Substitutions in a nanobody against an FMN-binding protein

The target was an FMN-binding protein from Methylotenera sp., possibly a single domain of it: MIIPVTLWAEPYLTTAQFLENAFGASQPKIETLWITKDVAVQTEKILGHAPKQLRIRYWSNASQTAWILDEVGKEEPITAGFVIQSGKLNQAMVLNYRESRGGEVRHSNFLKQYQGADLQKDYQLDKNIDGISGATLSVRAMGRMARLALYYDHISHSETLLTEPH

The starting nanobody, numbered sequentially rather than by an antibody scheme, was: QVQLVETGGGLVQAGGSLRLSCATSGFTFGPLLMGWYRQAPGKERELVASIAILGKIKYADSVKGRFTISRDNAKNTISLEMNSLKPDDTAVYYCNIRLGLSPSSDNWGQGTQVTVSS

Predicted complex (target, then binder):
């Protein structure tokens, strides 16, 4: 009996394809966000669980940041990419989806709803995101990752601001 | 509406200590920067200390080694421990937060007087 690895669909997008889509011919800077104690506390409030990593790699240029995040939908992780410009979501994409149901979160009709979304003071999005029947857990995971990317983008600017004169 | 409330100012003799505190509220995320500025009569407002949400700190040269800033992101408070105070430290001390990338996102407290006598 053979369990063919080819039954697992390839990722919808590789990291390189996502970054090319986000930055075009530009070469983004590769950066590190350190998950300090206070960042971890807020991450846990957004995700409902502790972060799994001590640091998050991200990509930036003068106008935008890009984030690749993983969250479990029902039983397996969804890998999603988020591009943030001027503190708002510009783009959300699914890079990999690993379950038989709920993959509709990768479709452009769902994902375009995130465009222009921002975080409110309660860390919820300022837009209503219509769900997908039969994909509730996947939609919720996408929402958690979108909110997390916006939070990480916001705090990623703090040390640069510290060194600038006022 | 963003609010900043300073406490802990007062009169102290040279060589003494004070601890300033600032409670902040009314914003979406923890501020990118929180800090203390001061302004003596006839002088421009100057940075005393600033602390970023990720933990990096900047001090004015005139206070390094004497002052210690800290922030509590869960409570949205900052503190300034001021030791070995000098008459030149006399000023109104203002709590400040920077919410975003634009300087227009700066928010200021009303200030608390610190007076250091000889």
């Amino acid at each position: 009996m053979i369990i063919p690895v080819t039954l697992w669909a390839e990722p919808y997008l590789t990291t390189a394809q996502f970054l090319e889509n986000a930055f075009g011919a530009s070469q983004p800077k590769i950066e590190t966000l350190w998950i300090t104690k206070d960042v971890a506390v807020q991450t846990e409030k957004i995700l409902g669980h502790a972060p799994k990593q001590l640091r998050i790699r991200y990509w930036s240029n003068a106008s935008q940041t890009a984030w690749i995040l993983d969250e479990v939908g029902k039983e397996e992780p969804i890998t999603a990419g988020f591009v943030i410009q001027s503190g708002k979501l510009n783009q959300a994409m699914v890079l990999n989806y690993r379950e038989s149901r709920g993959g509709e979160v990768r479709h452009s009709n769902f994902l375009k709803q995130y465009q222009g979304a921002d975080l409110q003071k309660d860390y919820q999005l300022d837009k209503n995101i219509d769900g997908i029947s039969g994909a509730t857990l996947s939609v919720r995971a996408m929402g958690r990752m979108a909110r997390l990317a916006l939070y990480y983008d916001h705090i990623s600017h703090s040390e640069t601001l510290l060194t600038e004169p006022h | 509406q963003v609010q900043l409330v300073e406490t802990g100012g007062g009169l102290v003799q040279a060589g003494g200590s004070l601890r300033l505190s600032c409670a902040t509220s009314g914003f979406t995320f923890g501020p990118l920067l929180m800090g203390w500025y001061r302004q003596a009569p006839g002088k421009e407002r100057e940075l005393v200390a600033s602390i970023a949400i990720l933990g990096k700190i900047k001090y004015a040269d005139s206070v390094k080694g004497r002052f210690t800033i800290s922030r509590d992101n869960a409570k949205n408070t900052i503190s300034l421990e001021m030791n070995s105070l000098k008459p030149d430290d006399t000023a109104v001390y203002y709590c400040n937060i920077r919410l975003g990338l634009s300087p227009s996102s700066d928010n200021w407290g009303q200030g608390t007087q610190v007076t250091v006598s000889s």

All structures were computed, and every statement about binding is a prediction drawn from a modeled interface rather than a measurement.

The first variant combined F27L and F29V in CDR1 with I53Y in CDR2, and was predicted to weaken binding. The binder's F29 had rested against target L119, Y123, Y151 and H154, whereas valine only grazed that region. L27 lost the faint contact F27 had made with target K121, and the binder's T28 lost its hydrogen bond to the K121 backbone. Y53 still lay against target I155 and added a hydrogen bond to Y151. Removing a ring from a largely aromatic patch was a plausible cost, though the substitutions could not be judged separately. The starting design remained the template.

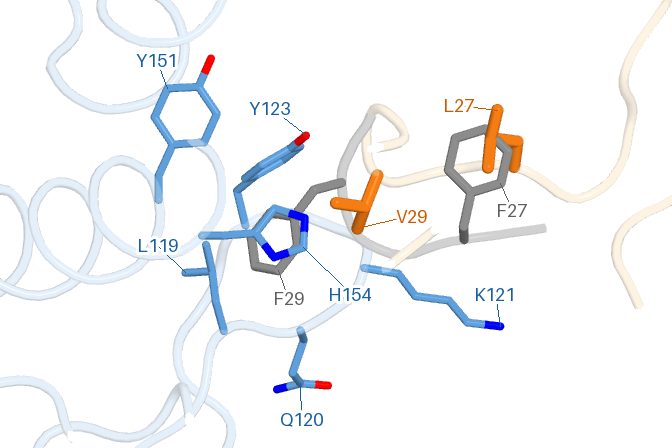
F29V and F27L near target L119, K121, Y123, Y151 and H154, with old side chains in gray, new ones in orange and target residues in blue. These views use one predicted model apiece and draw its polar contacts as dashes; the text follows the consensus of the predictions, so the two can differ.

D106S, in CDR3, was computed to be favorable and became part of the template. Aspartate and serine both merely brushed target H166, so the local contacts did not explain the gain. The differences lay elsewhere on the binder: F29 left target L119 and H154 and picked up Q42, T28 traded its packing on K121 for a backbone hydrogen bond to K45, and A52 reached L162. Removing the charge may have let the nanobody settle a little differently, with CDR1 closer to the target helix bearing Q42 and K45.

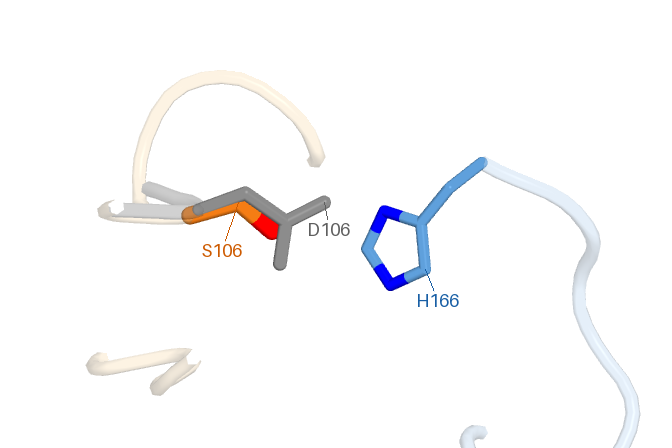
D106S beside target H166, with the old binder laid onto the new pose.

With I53L in CDR2, the nanobody was far less likely to bind, by the model. Leucine packed against target I155 just as isoleucine had, leaving no lost contact to account for so large a drop. The two side chains are isomers, and isoleucine's branch next to the backbone may have suited the loop or the local fit better. The template kept I53.

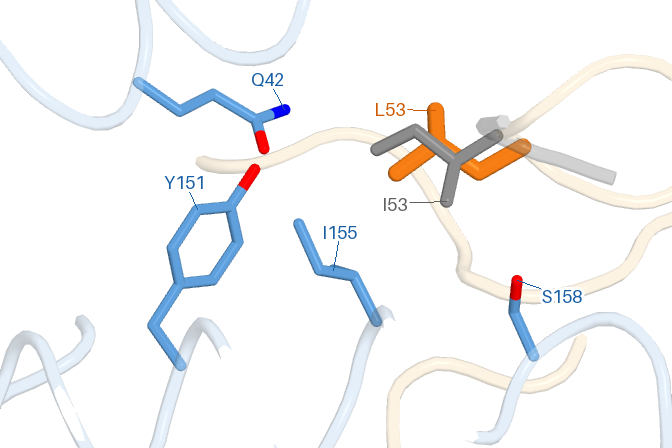
I53L with target Q42, Y151, I155 and S158.

A variant carrying A52G and K58E in CDR2 and L101F in CDR3 was predicted to destabilize the complex severely, and was dropped. The binder's A52 had fitted against target S158, E159 and L162, but glycine kept only a glancing contact with L162. E58 lay on target L162 and T163, and F101 extended leucine's contact with H154 to H157 and L161. The binder also gained a hydrogen bond from S50 to the target L162 backbone and a salt bridge from R71 to target D38, while its N73 stopped packing on D38. These additions did not compensate. Losing the snug alanine methyl or bringing an acid near target E159 could have been responsible, but neither was tested alone.

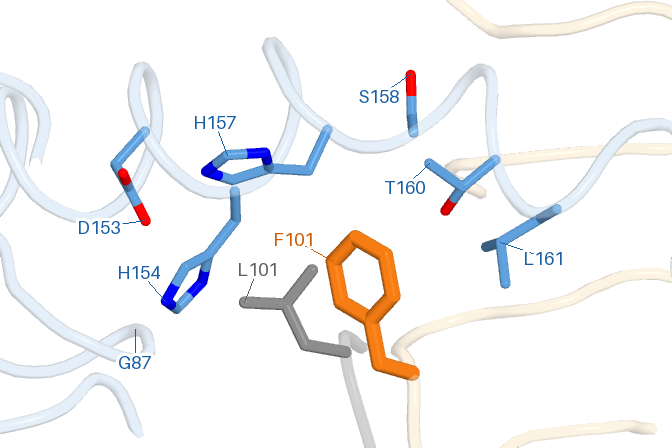
L101F with nearby target residues, including H154, H157 and L161.

I51M, in CDR2, was expected to reduce affinity sharply. The binder's I51 had made only marginal contact with target L162, yet with methionine there the model could not place the nanobody reliably. This position usually points into the core of a nanobody, so the substitution may have disturbed the support for CDR2. The template was unchanged.

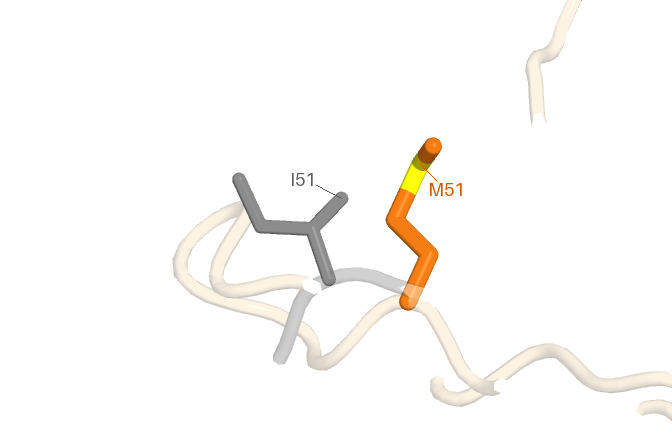
I51M, with no target residue close enough to be drawn.

L33A, in CDR1, was computed to be highly unfavorable and was not kept. The binder's L33 had packed against target L161 and L162, neighboring leucines on a helix, and the alanine variant had no trustworthy pose. A methyl group was probably too short to cover that hydrophobic pair.

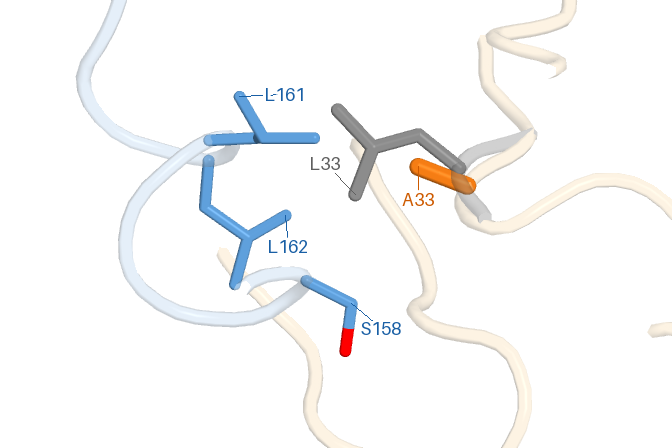
L33A near target S158, L161 and L162, with the variant laid onto the earlier design's pose.

The model predicted weaker binding for L54V in CDR2. The binder's L54 had bridged I155 and the target's own L33, which lies on a strand, while the shorter valine reached only I155. Elsewhere, binder R71 formed a salt bridge with target D38, but binder N73 no longer packed on D38 and binder L32 came away from target L161. The loss of hydrophobic contact seemed to outweigh the new ion pair, and leucine stayed.

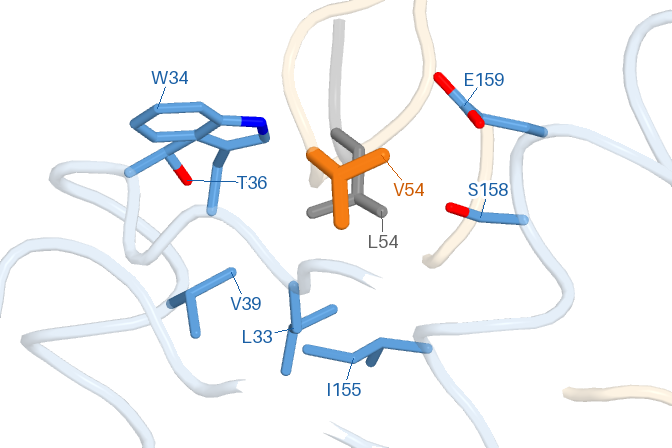
L54V among target residues including L33, V39, I155 and E159.

L32F and L33F in CDR1, together with the reversion S106D in CDR3, were predicted to weaken binding greatly. In the template, binder L32 lay against target H154, I155 and L161, binder L33 covered L161 and L162, and S106 skimmed H166. The variant gave no dependable pose in which to look for new contacts. Adjacent rings may have been too bulky against the helix, but the restored aspartate had already fared worse than serine, so the blame could not be assigned. None of the three was retained.

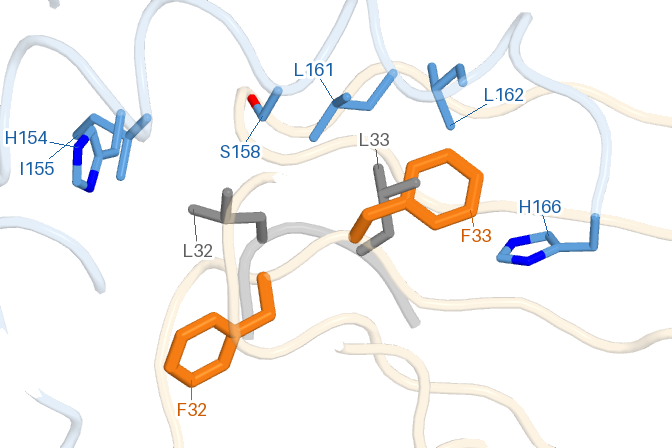
L32F and L33F near target H154, I155, S158, L161 and L162, with the variant laid onto the earlier design's pose.

L54M was computed to be unfavorable, leaving the template as it was. Like valine, methionine kept the contact with target I155 and lost the one with target L33. Since methionine is long enough to match leucine's reach, length alone was an unlikely explanation, and leucine's forked end probably fitted the space better.

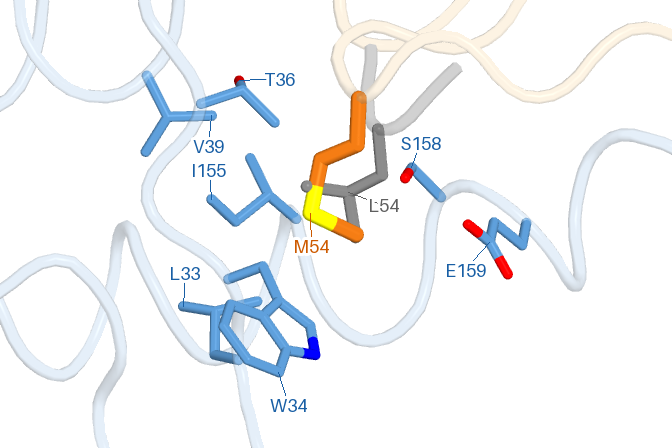
L54M with target L33, V39, I155, E159 and their neighbors.

For I51F, the prediction was a strongly destabilized complex. Isoleucine's slight contact with target L162 gave way to a model with no reliable placement, as had happened with methionine. Both results suggested that this residue mattered more for the shape of CDR2 than for touching the target. The template retained I51.

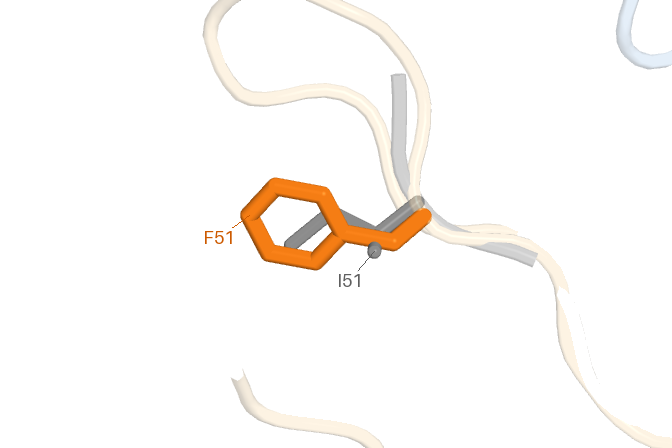
I51F, with the variant laid onto the earlier design's pose and no target residue near enough to be drawn.

Combining F29G in CDR1 with A52F and I53L in CDR2 made the nanobody much less likely to bind, by the model, and the variant was set aside. Its pose was too uncertain to interpret. Glycine removed the ring that had lain on target Q42 and Y123, and phenylalanine put a large group where alanine had fitted against target S158, E159 and L162. I53L, at the contact with target I155, had been very unfavorable alone, so the cost of the other two remained unknown.

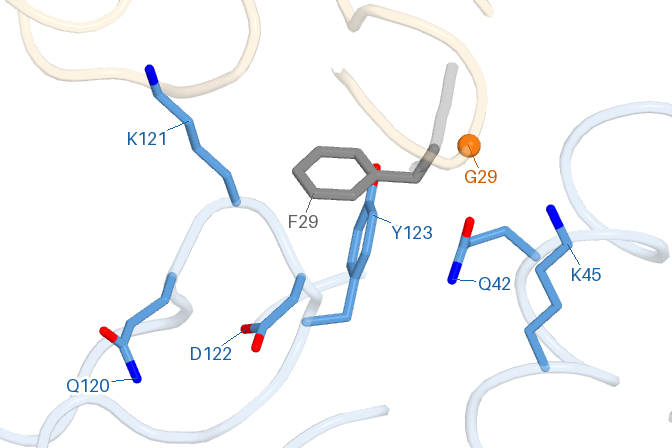
F29G with target Q42, K45, Y123 and nearby loop residues.

L54F was expected to reduce affinity and was not carried forward. The ring kept target I155 and reached V39, but lost target L33. The surrounding contacts rearranged too: binder L32 and I53 gained backbone hydrogen bonds to target S158, and I53 moved from I155 onto S158. Meanwhile binder T28 lost its hydrogen bond to target K45, and F29 lost Q42. The larger side chain appeared to shift the nanobody at the expense of CDR1. All three replacements for L54 had given up target L33, consistent with a preference for leucine's shape.

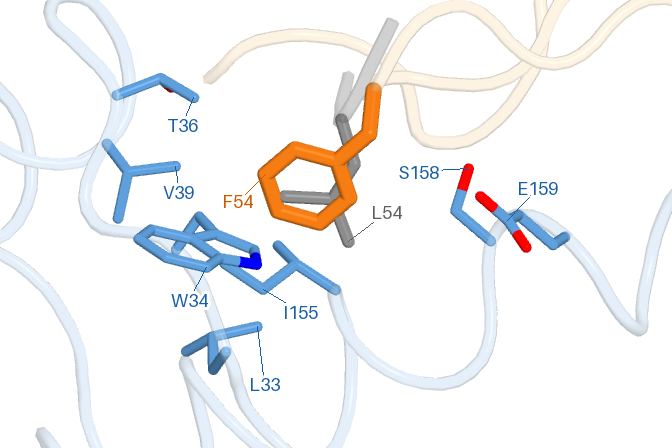
L54F among target residues including L33, V39, I155 and S158.

L33H was predicted to weaken binding drastically, so the template kept its leucine. The binder's packing on target L161 and L162 was replaced by no credible pose at all. Histidine has ample bulk, but its flat, polar ring is a poor partner for leucines. Taken with alanine, it suggested that the position needed both size and aliphatic character.

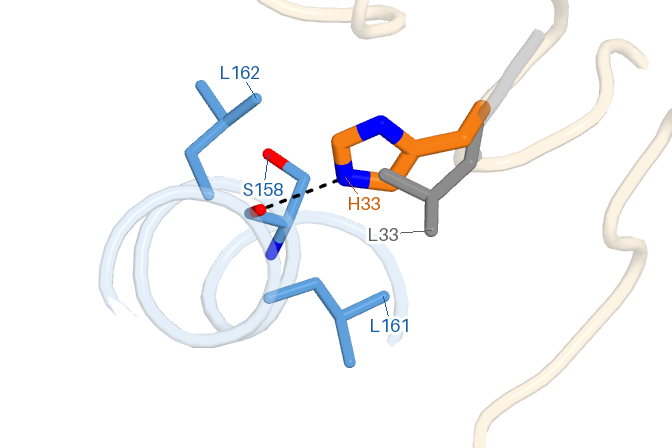
L33H near target S158, L161 and L162.

G30L, in CDR1, was expected to enhance affinity substantially, and this variant became the template. Glycine had scarcely reached target Q42. Leucine packed against D38 and Q42, and its backbone formed a hydrogen bond to Q42. Although both target residues are polar, their methylene groups offer surface for an aliphatic side chain. Leucine probably filled unused space along this helix, and replacing glycine may also have steadied the loop.

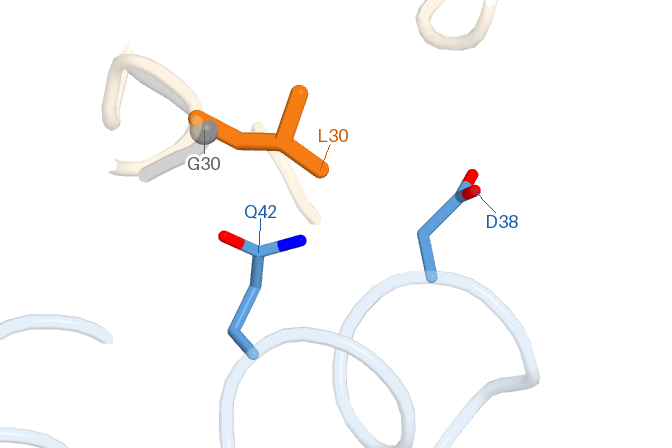
G30L with target D38 and Q42.

M34Q in CDR1, K58L in CDR2 and S106Q in CDR3 were together predicted to stabilize the complex, and all three entered the template. Neither methionine nor glutamine at binder position 34 made steady contact with the target. L58 packed on target L162 as lysine had, offering it a wholly nonpolar partner. Q106 lightly touched target H166, where serine had made no lasting contact in this template, and binder Y37 lost its hydrogen bond to H166. The leucine pairing was an appealing explanation, but no variant isolated it.

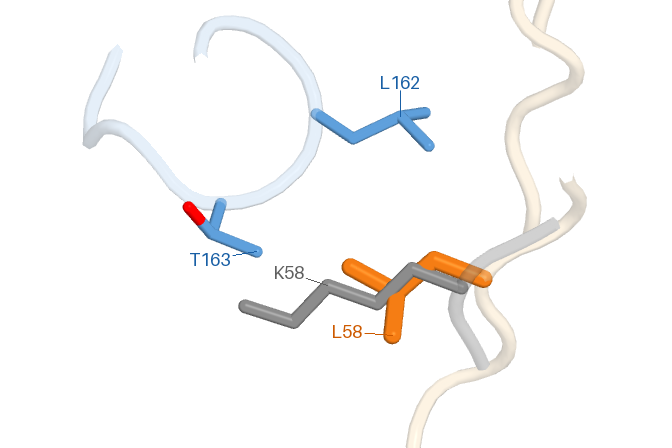
K58L with target L162 and T163.

That variant was the best of the run. It differed from the start by G30L, M34Q, K58L and D106Q, had a confidently modeled interface, and was predicted to bind far more strongly.

Its sequence was: QVQLVETGGGLVQAGGSLRLSCATSGFTFLPLLQGWYRQAPGKERELVASIAILGKILYADSVKGRFTISRDNAKNTISLEMNSLKPDDTAVYYCNIRLGLSPSSQNWGQGTQVTVSS

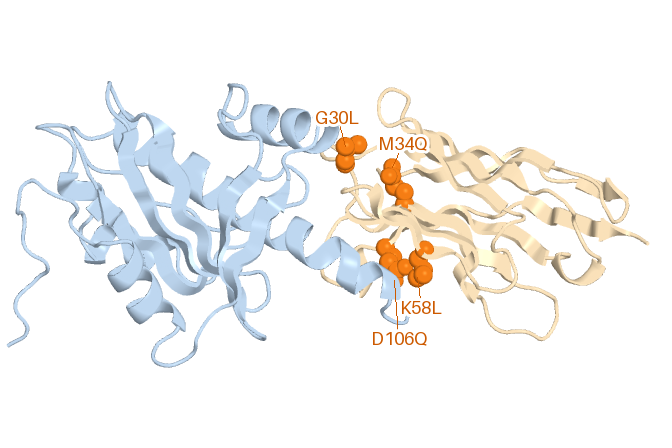
The whole final complex, with the target in pale blue, the binder in pale orange and the side chains that differ from the start as orange spheres.

For this target, the predictions favored closely fitted hydrophobic side chains from CDR1 and CDR2, laid against two helices. Along the helix running from target H154 to L162, they favored binder L33 over L161 and L162, and I53 and L54 on I155. Binder L32 on H154 and I155, the small A52 against S158 and L162, and L58 on L162 also belonged to the best design, though they were varied only in combinations. CDR3 added R98 on target L161 and L101 on H154 and H157. At the other helix, the clearest predicted gain came from binder L30 against target D38 and Q42. Beside it, the F29 ring lay among target Q42, K45, I46, Y123 and Y151, while binder T28 and N73 supplied hydrogen bonds to K45 and D38. Away from the main contacts, the predictions favored isoleucine at binder position 51 and a neutral residue over aspartate at 106.

They disfavored a small or polar side chain at binder position 33, methionine or phenylalanine at 51, and even conservative hydrophobic exchanges at 53 and 54. Variants that gained hydrogen bonds or salt bridges while giving up existing packing were also predicted to bind more weakly.